# Redesigning a Minibinder Side Chain by Side Chain

## The two sequences

The target is UDP-4-amino-4,6-dideoxy-N-acetyl-beta-L-altrosamine N-acetyltransferase from Campylobacterales, an enzyme that transfers an acetyl group to an amino sugar. The sequence shown may be one domain of it. The binder is a minibinder of 93 residues.

Target: MIQLHNFTTLDVSQKELILSWRNHPTVRKWMINDNEISLEEHLHFIDLLGTKTNSCYCLVQNESQYIGVINLTHIHNNSAELGIYANPDMRGVGSVLMTALIDYASTLGISHLVANVFITNVRAQKLYQKFEFTEIRRIESNKKKMMTLERKL

Starting binder: GKEIDPEEVDLASIVAESRRIRRNGEDPRPLIRKLKRLYYRFRKQKAAQSRLVAQRLLNQIVFLNKHYRRLTGKKKKDASKEDAELEAIAASQ

In silico complex, binder last:
Amino acid sequence: MIQLHNFTTLDVSQKELILSWRNHPTVRKWMINDNEISLEEHLHFIDLLGTKTNSCYCLVQNESQYIGVINLTHIHNNSAELGIYANPDMRGVGSVLMTALIDYASTLGISHLVANVFITNVRAQKLYQKFEFTEIRRIESNKKKMMTLERKL
Amino acid sequence: GKEIDPEEVDLASIVAESRRIRRNGEDPRPLIRKLKRLYYRFRKQKAAQSRLVAQRLLNQIVFLNKHYRRLTGKKKKDASKEDAELEAIAASQ
């Protein structure tokens, strides 16, 4: 059974768990900001989410295990940018996370999803392709080359 | 019904006001009434941002209702049907 926990409802231990995942080298290297995030910065970010109308972050639970994070950002006109990162201690959860994200986006009435991924992140690119995302352009962000993929729901 | 632009809602000010009311032991009911009116309008709107605004407003309504119960000594079981339903919706978010 998949459950979503909005970041704005998390307790302290859940917030610390997510931070440990976000700062893990195998996760952090794929972030535009690849610096470590302090606990204070992390808690402030989560606090501000409760005041935003265009972003939503969820901790994903499968049965008794926390498996990753999904997010929808830049939400506008039923379009959104997606983000996903897995619990770094787990393997093979990308498809479960993507399914949960698409289902959640649909419950919000989102009908168009955009993903930005580093050109070197072949695993993420394959995951997006598996879920019917198609490349629409290449861009450079912070001196790193990325591609943009999209899918209509 | 004219739709309200979700970007015109100042959620940061609403959160700050809710926290001040709680901190100062003030009567939350005027703000609760305002937030309920906005909540019911936004939850009818189809845009994803409008659904997020409704969720954020509902969180504040629940926060303020808990403050009111503490302020008055009332129990959760004493909540109106409306407030019980709102709290259930918030818990399922």

Every structure and every change in binding described here is a computer model's prediction; none of it has been observed in an experiment.

## The site

The binder meets the target mainly through its helices 1 and 3. On helix 1, the binder's Leu11, Ala12 and Val15 pack against target Thr51, while Arg19 forms a salt bridge with target Asp47.

Helix 3 covers more ground. Ala48 uses its backbone to hydrogen-bond target Asn78 and packs on Leu108 and Ile110. Gln49 packs on Ile75 and hydrogen-bonds His76. The side chain of Arg51 hydrogen-bonds the backbone of Thr107 and lies against Leu108. Leu52 packs on Asn54 and Cys56, and Val53 on Thr53. Arg56 hydrogen-bonds the backbone of Leu49, Lys52 and Ser55, and packs on Gly50.

Each round applies one or two mutations to the parent, meaning the best design so far. A variant replaces the parent only if it is predicted to bind better. Try to answer each question before reading on.

## Round 1: Val15→Ile with Leu52→Phe

Does combining Val15→Ile (helix 1) with Leu52→Phe (helix 3) hurt the binder's binding?

Prediction: Yes, it hurts modelled binding, and by a large margin. In the parent, Val15 packs on target Thr51 and Leu52 on target Asn54 and Cys56. The model cannot place either replacement reliably, so no new contacts can be read. Perhaps the large aromatic ring of Phe52 does not fit where leucine does, but the pair is not separated. The parent stays.

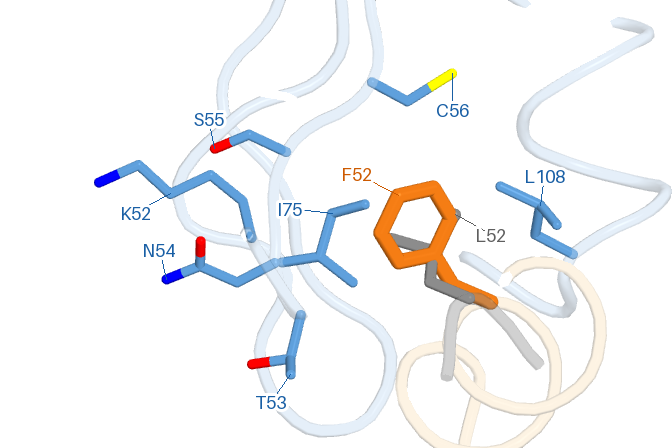
Close-up of Leu52→Phe, old side chain gray and new one orange, with target Lys52, Thr53, Asn54, Ser55, Cys56, Ile75 and Leu108 in blue. Here and below, any dashes link polar atoms that lie close in one sampled model; only those that persist from model to model count as bonds in the text.

## Round 2: Leu11→Asp with Val53→Ile

True or false: Leu11→Asp (helix 1) plus Val53→Ile (helix 3) strengthens binding to the target.

Prediction: False; binding gets far weaker in the model. Leu11 packs on target Thr51 and Val53 on target Thr53, and neither new side chain receives a trustworthy position. Asp11 puts a negative charge where an apolar side chain had packed, which is a likely cause. Val53→Ile is a milder change, but its share is unknown. The parent is kept.

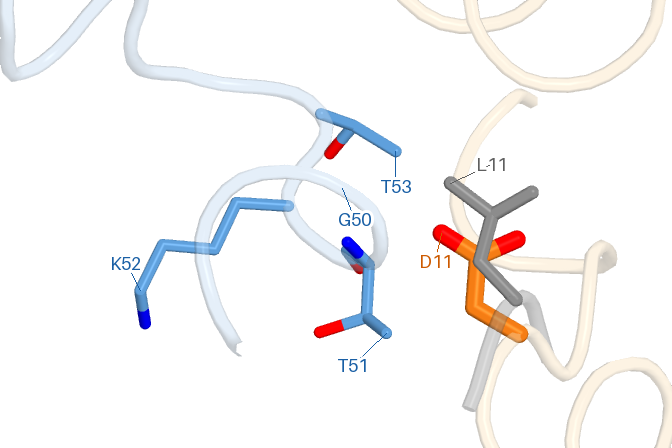
Close-up of Leu11→Asp, the variant laid onto the earlier design's pose, with target Gly50, Thr51, Lys52 and Thr53.

## Round 3: Arg56→Gln

Is the Arg56→Gln variant, changed on helix 3, a stronger binder?

Prediction: No, it is expected to bind about as well. Arg56 hydrogen-bonds the backbone of target Leu49, Lys52 and Ser55 and packs on Gly50. Gln56 keeps the bonds to Leu49 and Lys52 but loses the other contacts. Glutamine is shorter and uncharged, yet still polar, which may be why the swap is tolerated. It brings no gain, so the parent remains.

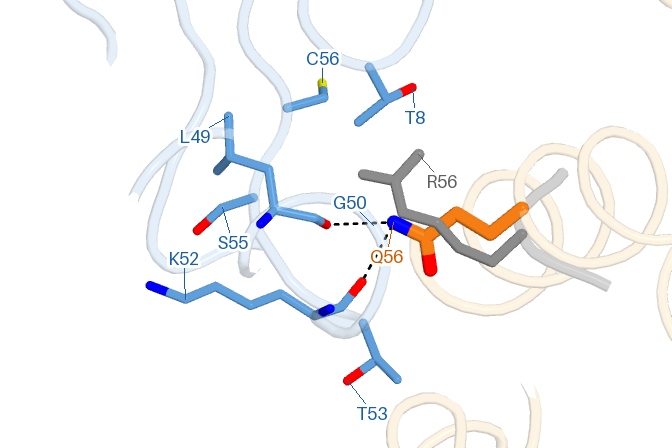
Close-up of Arg56→Gln with target Thr8, Leu49, Gly50, Lys52, Thr53, Ser55 and Cys56.

## Round 4: Asn59→Tyr with Leu71→Met

Following Asn59→Tyr and Leu71→Met, both on helix 3, how does the binder compare with the parent in its binding to the target?

Prediction: It binds comparably. Asn59 only grazes target Thr8, whereas Tyr59 packs on target Asn6 and Thr9. Binder Leu52 also picks up contact with target Thr53. Position 71 has no lasting contact with the target before or after. The larger aromatic side chain plausibly explains the added packing, but that packing does not become a predicted gain. The parent is unchanged.

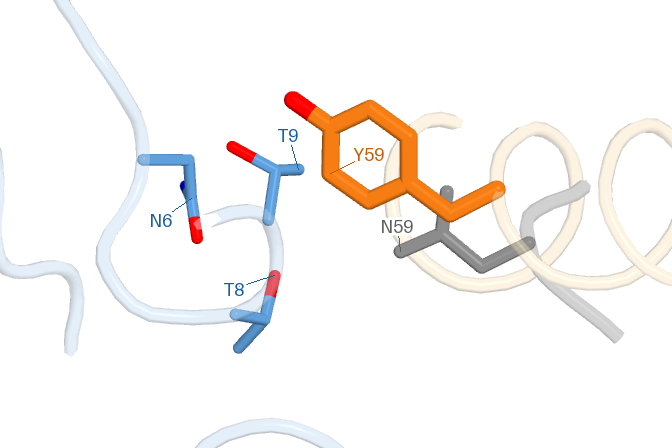
Close-up of Asn59→Tyr, made together with Leu71→Met, with target Asn6, Thr8 and Thr9.

## Round 5: Asn59→Tyr

Is this binder improved by Asn59→Tyr alone?

Prediction: It appears not; computed binding is essentially the same. Tyr59 again packs on target Asn6 and Thr9, and Leu52 now reaches target Thr53 and Ser55 as well. This single mutation matches the previous pair in outcome, so Leu71→Met made no visible difference there. Extra contacts, it seems, need not mean tighter predicted binding. The parent stands.

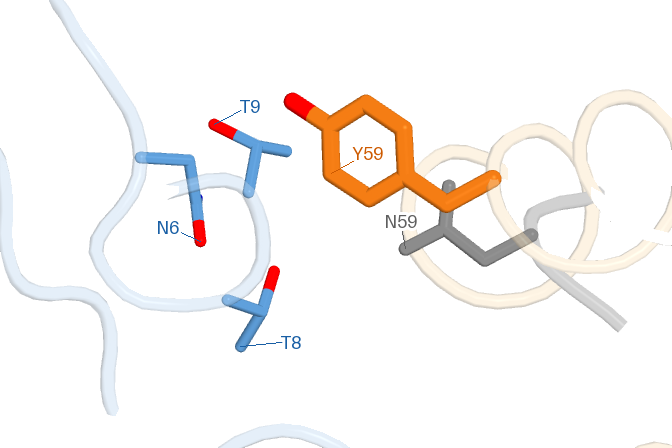
Close-up of Asn59→Tyr as a single mutation, with target Asn6, Thr8 and Thr9.

## Round 6: Asn59→Tyr with Gln60→Lys

State how the Asn59→Tyr and Gln60→Lys substitutions, neighbors on helix 3, alter the interaction between the binder and the target.

Prediction: The interaction is enhanced. Tyr59 packs on target Asn6 and Thr9 as before, and the unmutated Gln55 now hydrogen-bonds target Tyr104. Lys60 itself, like Gln60, shows no steady contact. Since Asn59→Tyr alone was neutral, Lys60 seems to matter, by itself or in combination with Tyr59, though the contacts do not show how. This variant, carrying both mutations, becomes the new parent.

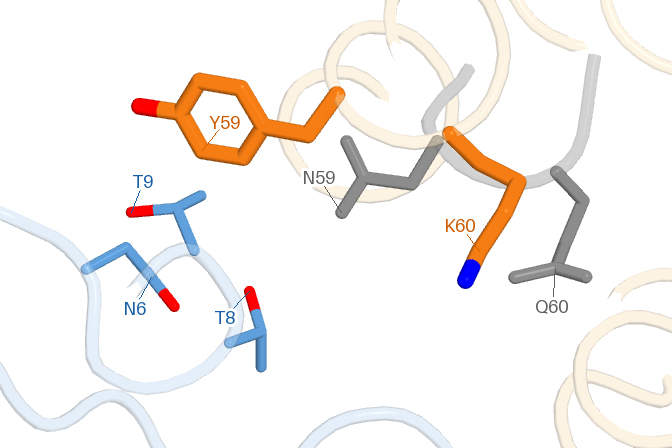
Close-up of Asn59→Tyr, made together with Gln60→Lys, with target Asn6, Thr8 and Thr9.

## Round 7: Gln55→Asn

Does Gln55→Asn, on helix 3, hurt the binder's binding?

Prediction: Yes, it hurts modelled binding. Gln55 hydrogen-bonds target Tyr104; Asn55 merely brushes Tyr104 and Leu108. Binder Leu52 also loses its packing on target Asn54. Asparagine carries the same amide group on a shorter side chain, so the likely problem is reach rather than chemistry. The parent keeps Gln55.

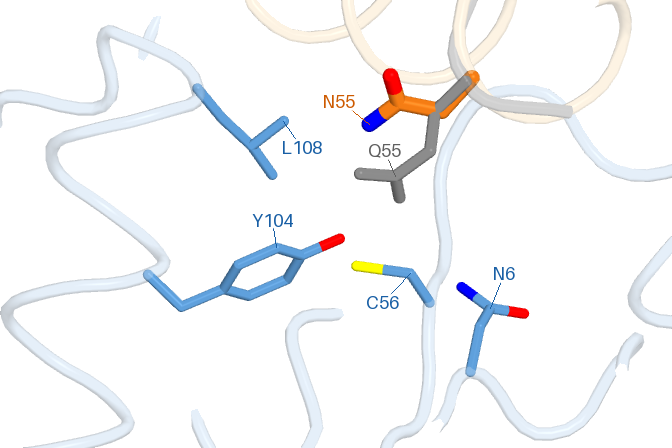
Close-up of Gln55→Asn with target Asn6, Cys56, Tyr104 and Leu108.

## Round 8: Leu11→Glu with Arg19→Leu

True or false: Leu11→Glu plus Arg19→Leu, both on helix 1, strengthens binding to the target.

Prediction: False; binding is predicted to be much weaker. The parent's Leu11 packs on target Thr51, and its Arg19 forms a salt bridge with target Asp47. The variant's side chains cannot be located with confidence. Leucine has no charge with which to pair Asp47, and Glu11 puts a negative charge in an apolar contact. Either could be responsible. The parent does not change.

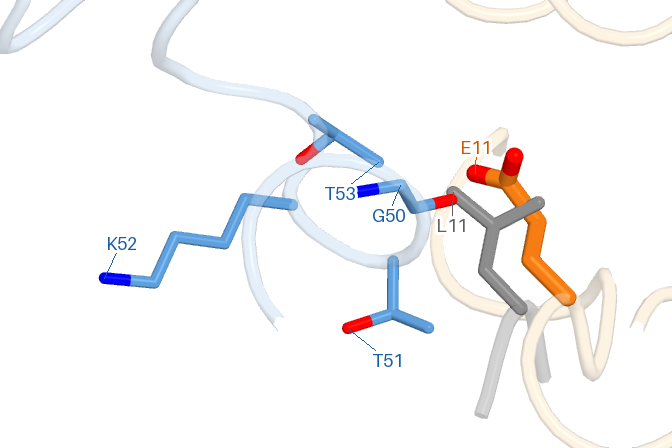
Close-up of Leu11→Glu with target Gly50, Thr51, Lys52 and Thr53.

## Round 9: Leu11→Phe with Gln49→Tyr

Is the variant with Leu11→Phe (helix 1) and Gln49→Tyr (helix 3) a stronger binder?

Prediction: No, it is a far weaker binder in the model. Leu11 packs on target Thr51. Gln49 hydrogen-bonds both the backbone and the side chain of target Thr53 and packs on Ile75. The model commits to no position for either aromatic replacement. Both are bulkier than what they replace, and crowding is a reasonable guess, but this round cannot say at which position. The parent carries on.

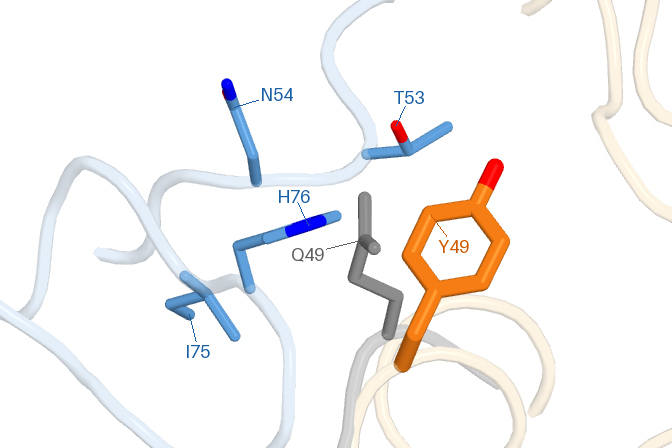
Close-up of Gln49→Tyr, the variant laid onto the earlier design's pose, with target Thr53, Asn54, Ile75 and His76.

## Round 10: Arg51→Lys with Ala90→Phe

Following Arg51→Lys (helix 3) and Ala90→Phe (helix 4), how does the binder compare with the parent in its binding to the target?

Prediction: It binds comparably. Arg51 hydrogen-bonds the backbone of target Thr107 and packs on Leu108; Lys51 keeps only the packing. Meanwhile Phe90 packs on target Leu4, where Ala90 had no steady contact. Lysine retains the length and positive charge of arginine, which may soften the loss. Whether Phe90 compensates for anything cannot be told from the pair. The parent holds.

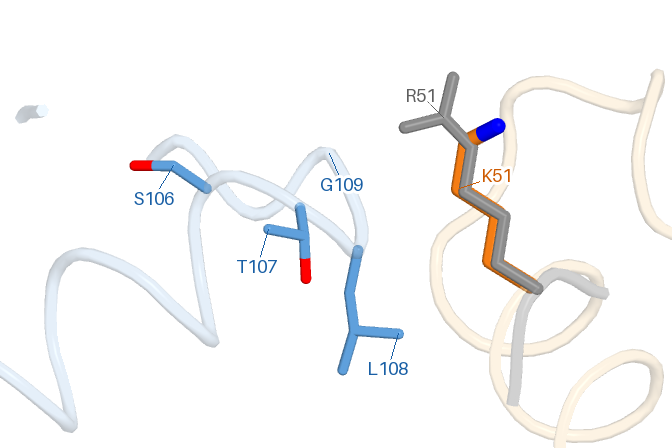
Close-up of Arg51→Lys with target Ser106, Thr107, Leu108 and Gly109.

## Round 11: Pro6→Tyr with Arg51→Ser

Is this binder improved by Pro6→Tyr, in a loop near the start of the chain, together with Arg51→Ser on helix 3?

Prediction: It appears not; computed binding worsens greatly. Pro6 makes only slight contact with target Thr53, while Arg51 bonds to the Thr107 backbone and packs on Leu108. No dependable placement emerges for Tyr6 or Ser51. Serine is small and uncharged, so it probably cannot replace arginine's contacts, though Tyr6 may share the blame. The parent is retained.

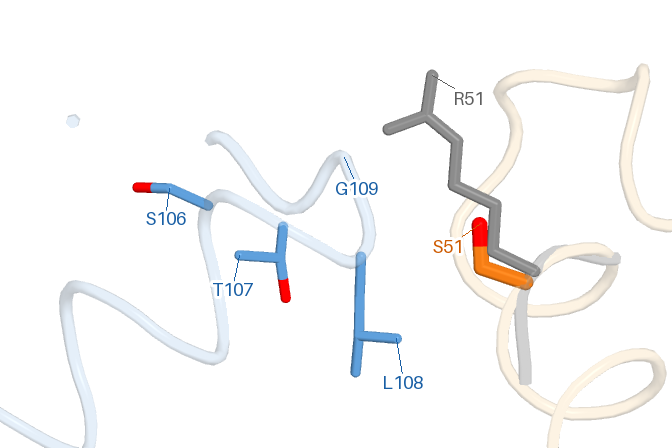
Close-up of Arg51→Ser with target Ser106, Thr107, Leu108 and Gly109.

## Round 12: Ala12→Phe with Leu52→Met

State how the Ala12→Phe (helix 1) and Leu52→Met (helix 3) substitutions alter the interaction between the binder and the target.

Prediction: The interaction is severely diminished. Phe12 still packs on target Thr51, as Ala12 does. Leu52 packs on target Asn54, Ser55 and Cys56; Met52 keeps Cys56, drops the other two, and touches Ile75 and Leu108 instead. These contacts shift rather than vanish, so they do not account for so large a predicted loss, nor show which mutation drives it. The parent stays in place.

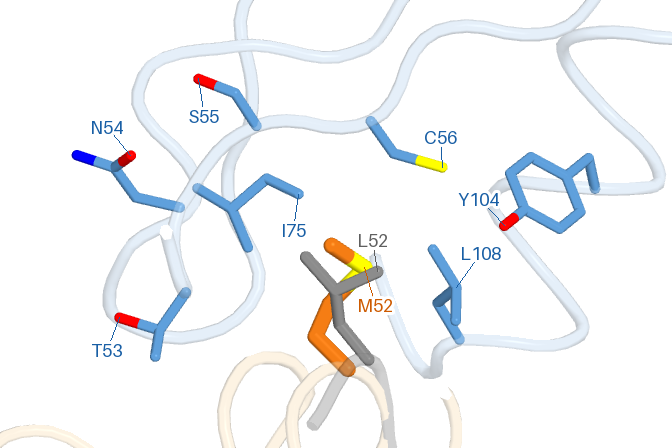
Close-up of Leu52→Met with target Thr53, Asn54, Ser55, Cys56, Ile75, Tyr104 and Leu108.

## Round 13: Lys46→Trp with Gln55→Tyr

Does pairing Lys46→Trp, in the loop before helix 3, with Gln55→Tyr, on helix 3, hurt the binder's binding?

Prediction: Yes, it hurts modelled binding badly. Lys46 has only a marginal contact with target Leu108, whereas Gln55 hydrogen-bonds target Tyr104. Neither new aromatic side chain can be positioned with any certainty. Tyrosine is polar too, but much bulkier than glutamine, so size may be the trouble at 55. Trp46 could equally contribute. The parent goes forward unchanged.

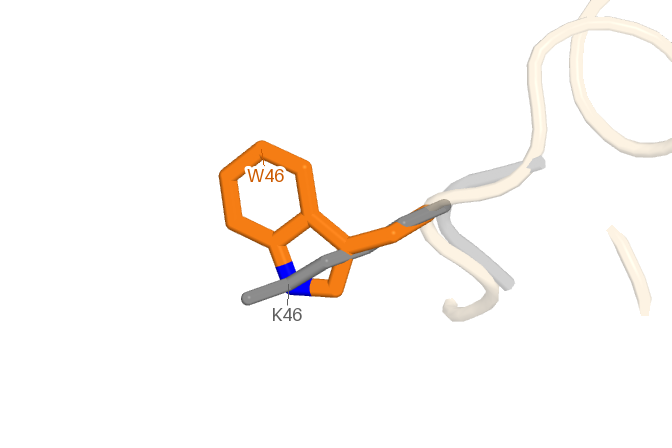
Close-up of Lys46→Trp, the variant laid onto the earlier design's pose, with no target residue close enough to be drawn.

## Round 14: Arg51→Asp with Leu52→Arg

True or false: Arg51→Asp plus Leu52→Arg, adjacent on helix 3, strengthens binding to the target.

Prediction: False; binding becomes far weaker in the model. Arg51 bonds to the Thr107 backbone and packs on Leu108, and Leu52 packs on target Asn54, Ser55 and Cys56. The variant yields no reliable arrangement for either residue. Asp51 reverses a charge and shortens the side chain, while Arg52 places a charge where an apolar side chain packed. Both look unfavorable, but they were tested only together. The parent survives.

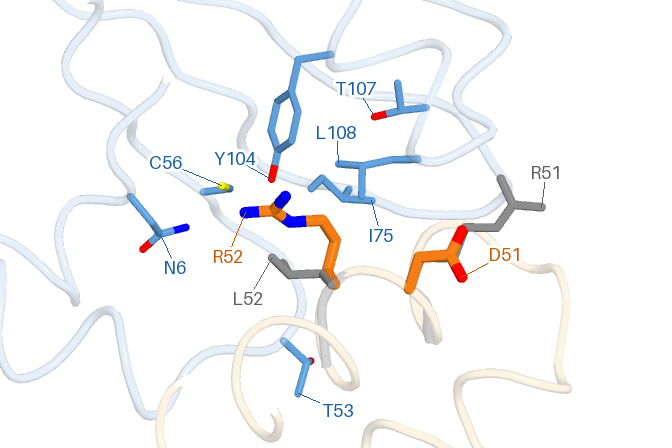
Close-up of Leu52→Arg and Arg51→Asp, the variant laid onto the earlier design's pose, with target Asn6, Thr53, Cys56, Ile75, Tyr104, Thr107 and Leu108.

## Round 15: Tyr40→Arg

Is the Tyr40→Arg variant, changed on helix 2, a stronger binder?

Prediction: No, it is expected to bind about as well. Neither Tyr40 nor Arg40 has a steady contact with the target. Exchanging an aromatic side chain for a charged one is drastic chemistry, but away from the interface it probably has little to act on. The parent keeps Tyr40.

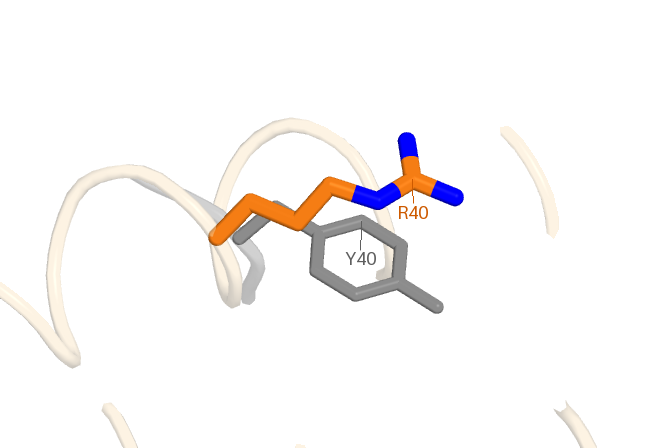
Close-up of Tyr40→Arg, with no target residue close enough to be drawn.

## Round 16: Arg56→Gln in the current parent

Following Arg56→Gln, now made beside Tyr59 and Lys60, how does the binder compare with the parent in its binding to the target?

Prediction: It binds better than the parent. Arg56 had bonded to the backbone of target Leu49, Lys52 and Ser55 and packed on Gly50. Gln56 instead hydrogen-bonds target Asn6 and Thr8, and Lys60 gains a hydrogen bond to the backbone of Gly50. The same mutation was neutral in the starting design, so its predicted value appears to depend on its neighbors. This variant is the new parent.

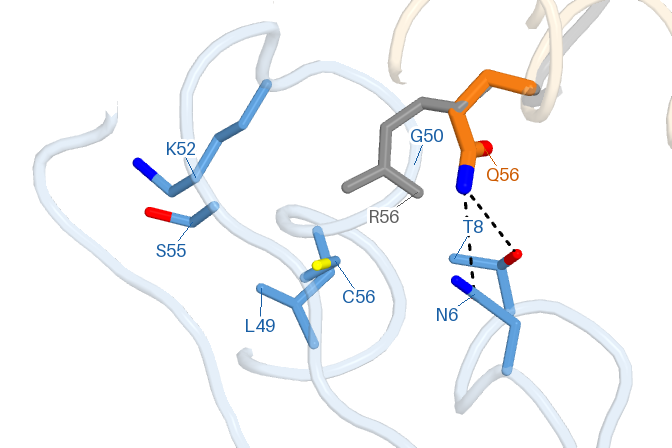
Close-up of Arg56→Gln with target Asn6, Thr8, Leu49, Gly50, Lys52, Ser55 and Cys56.

## Round 17: Gln49→Phe

Is this binder improved by Gln49→Phe, on helix 3?

Prediction: It appears not; modelled binding worsens greatly. In this parent Gln49 packs on target Ile75, and Phe49 has no position the model can stand behind. As a single mutation, this result belongs to position 49 alone. Phenylalanine is bulkier than glutamine and cannot hydrogen-bond through its side chain; the bulk, at least, is shared with the tyrosine tried earlier. The parent keeps Gln49.

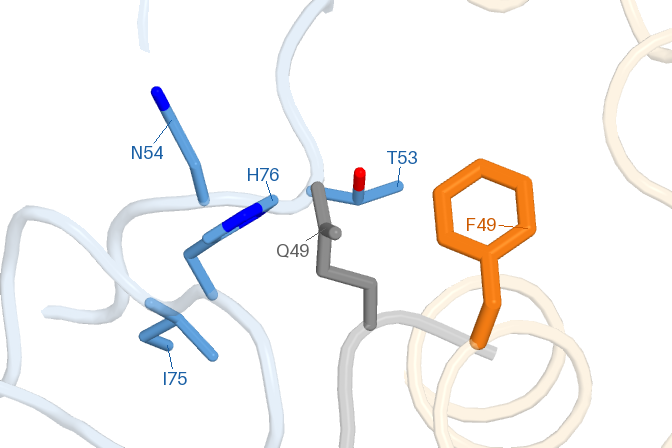
Close-up of Gln49→Phe with target Thr53, Asn54, Ile75 and His76.

## Round 18: Tyr59→Phe with Lys75→Gly

State how the Tyr59→Phe (helix 3) and Lys75→Gly (loop) substitutions alter the interaction between the binder and the target.

Prediction: The interaction is enhanced. Phe59 packs on target Asn6 and Thr9 just as Tyr59 does, and position 75 has no steady contact before or after. Losing the tyrosine hydroxyl evidently costs no listed contact, but unchanged contacts cannot explain a gain, and the two mutations are not separated. The variant becomes the parent.

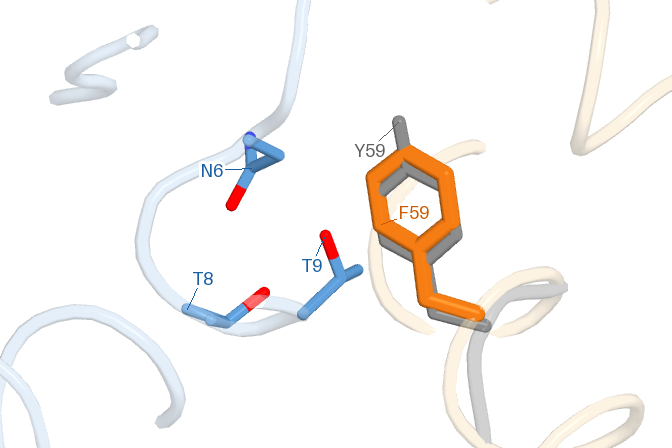
Close-up of Tyr59→Phe with target Asn6, Thr8 and Thr9.

## The best design

The last parent is the best design overall, and its predicted binding is far better than that of the starting binder. It differs by Arg56→Gln, Asn59→Phe (by way of tyrosine), Gln60→Lys and Lys75→Gly.

Best binder: GKEIDPEEVDLASIVAESRRIRRNGEDPRPLIRKLKRLYYRFRKQKAAQSRLVAQQLLFKIVFLNKHYRRLTGKGKKDASKEDAELEAIAASQ

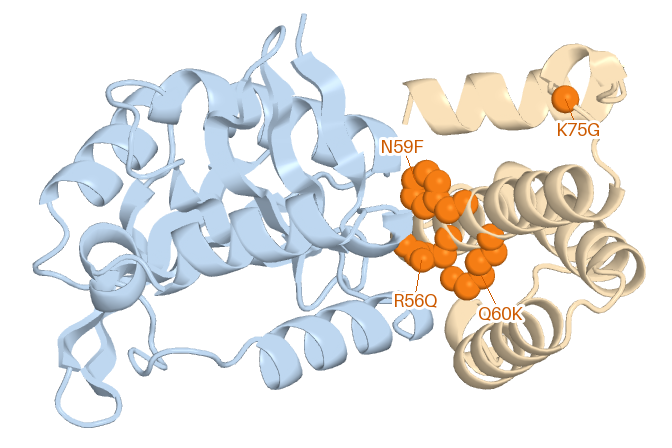
The whole final complex, target pale blue and binder pale orange, with the side chains that differ from the start shown as orange spheres.

## What this target wants from a binder

On helix 1, the predictions favor a modest apolar surface against target Thr51, supplied by Leu11, Ala12 and Val15. Asp, Glu and Phe at position 11 all appear in much weaker variants, though always with a second mutation. Arg19 suits target Asp47 because their charges are opposite; its one replacement, by leucine, was also paired.

On helix 3, Gln49 is the clearest case for leaving a residue alone: phenylalanine by itself is predicted to be very damaging, and tyrosine appears in another poor variant. At 51, a long, positively charged side chain looks best. Lysine is tolerated alongside Ala90→Phe, while serine and aspartate occur only in much weaker pairs. Leucine is the safest choice at 52, since Phe, Met and Arg all accompany large losses, again never alone. Gln55 has the reach and polarity for target Tyr104; asparagine alone is worse, and tyrosine fails in a pair.

The gains gather at the far end of this contact surface. An aromatic residue at 59 packs on target Asn6 and Thr9, but needs the right company: tyrosine alone is neutral, and with Lys60 it is better. Glutamine at 56 likewise pays off only once those neighbors are present, when it bonds to target Asn6 and Thr8 and Lys60 reaches the Gly50 backbone.

What the predictions advise against is bulk at position 49, a shortened side chain at 55 and, with less certainty, charge in the apolar contacts at 11 and 52. They also favor retesting a neutral mutation after its surroundings change.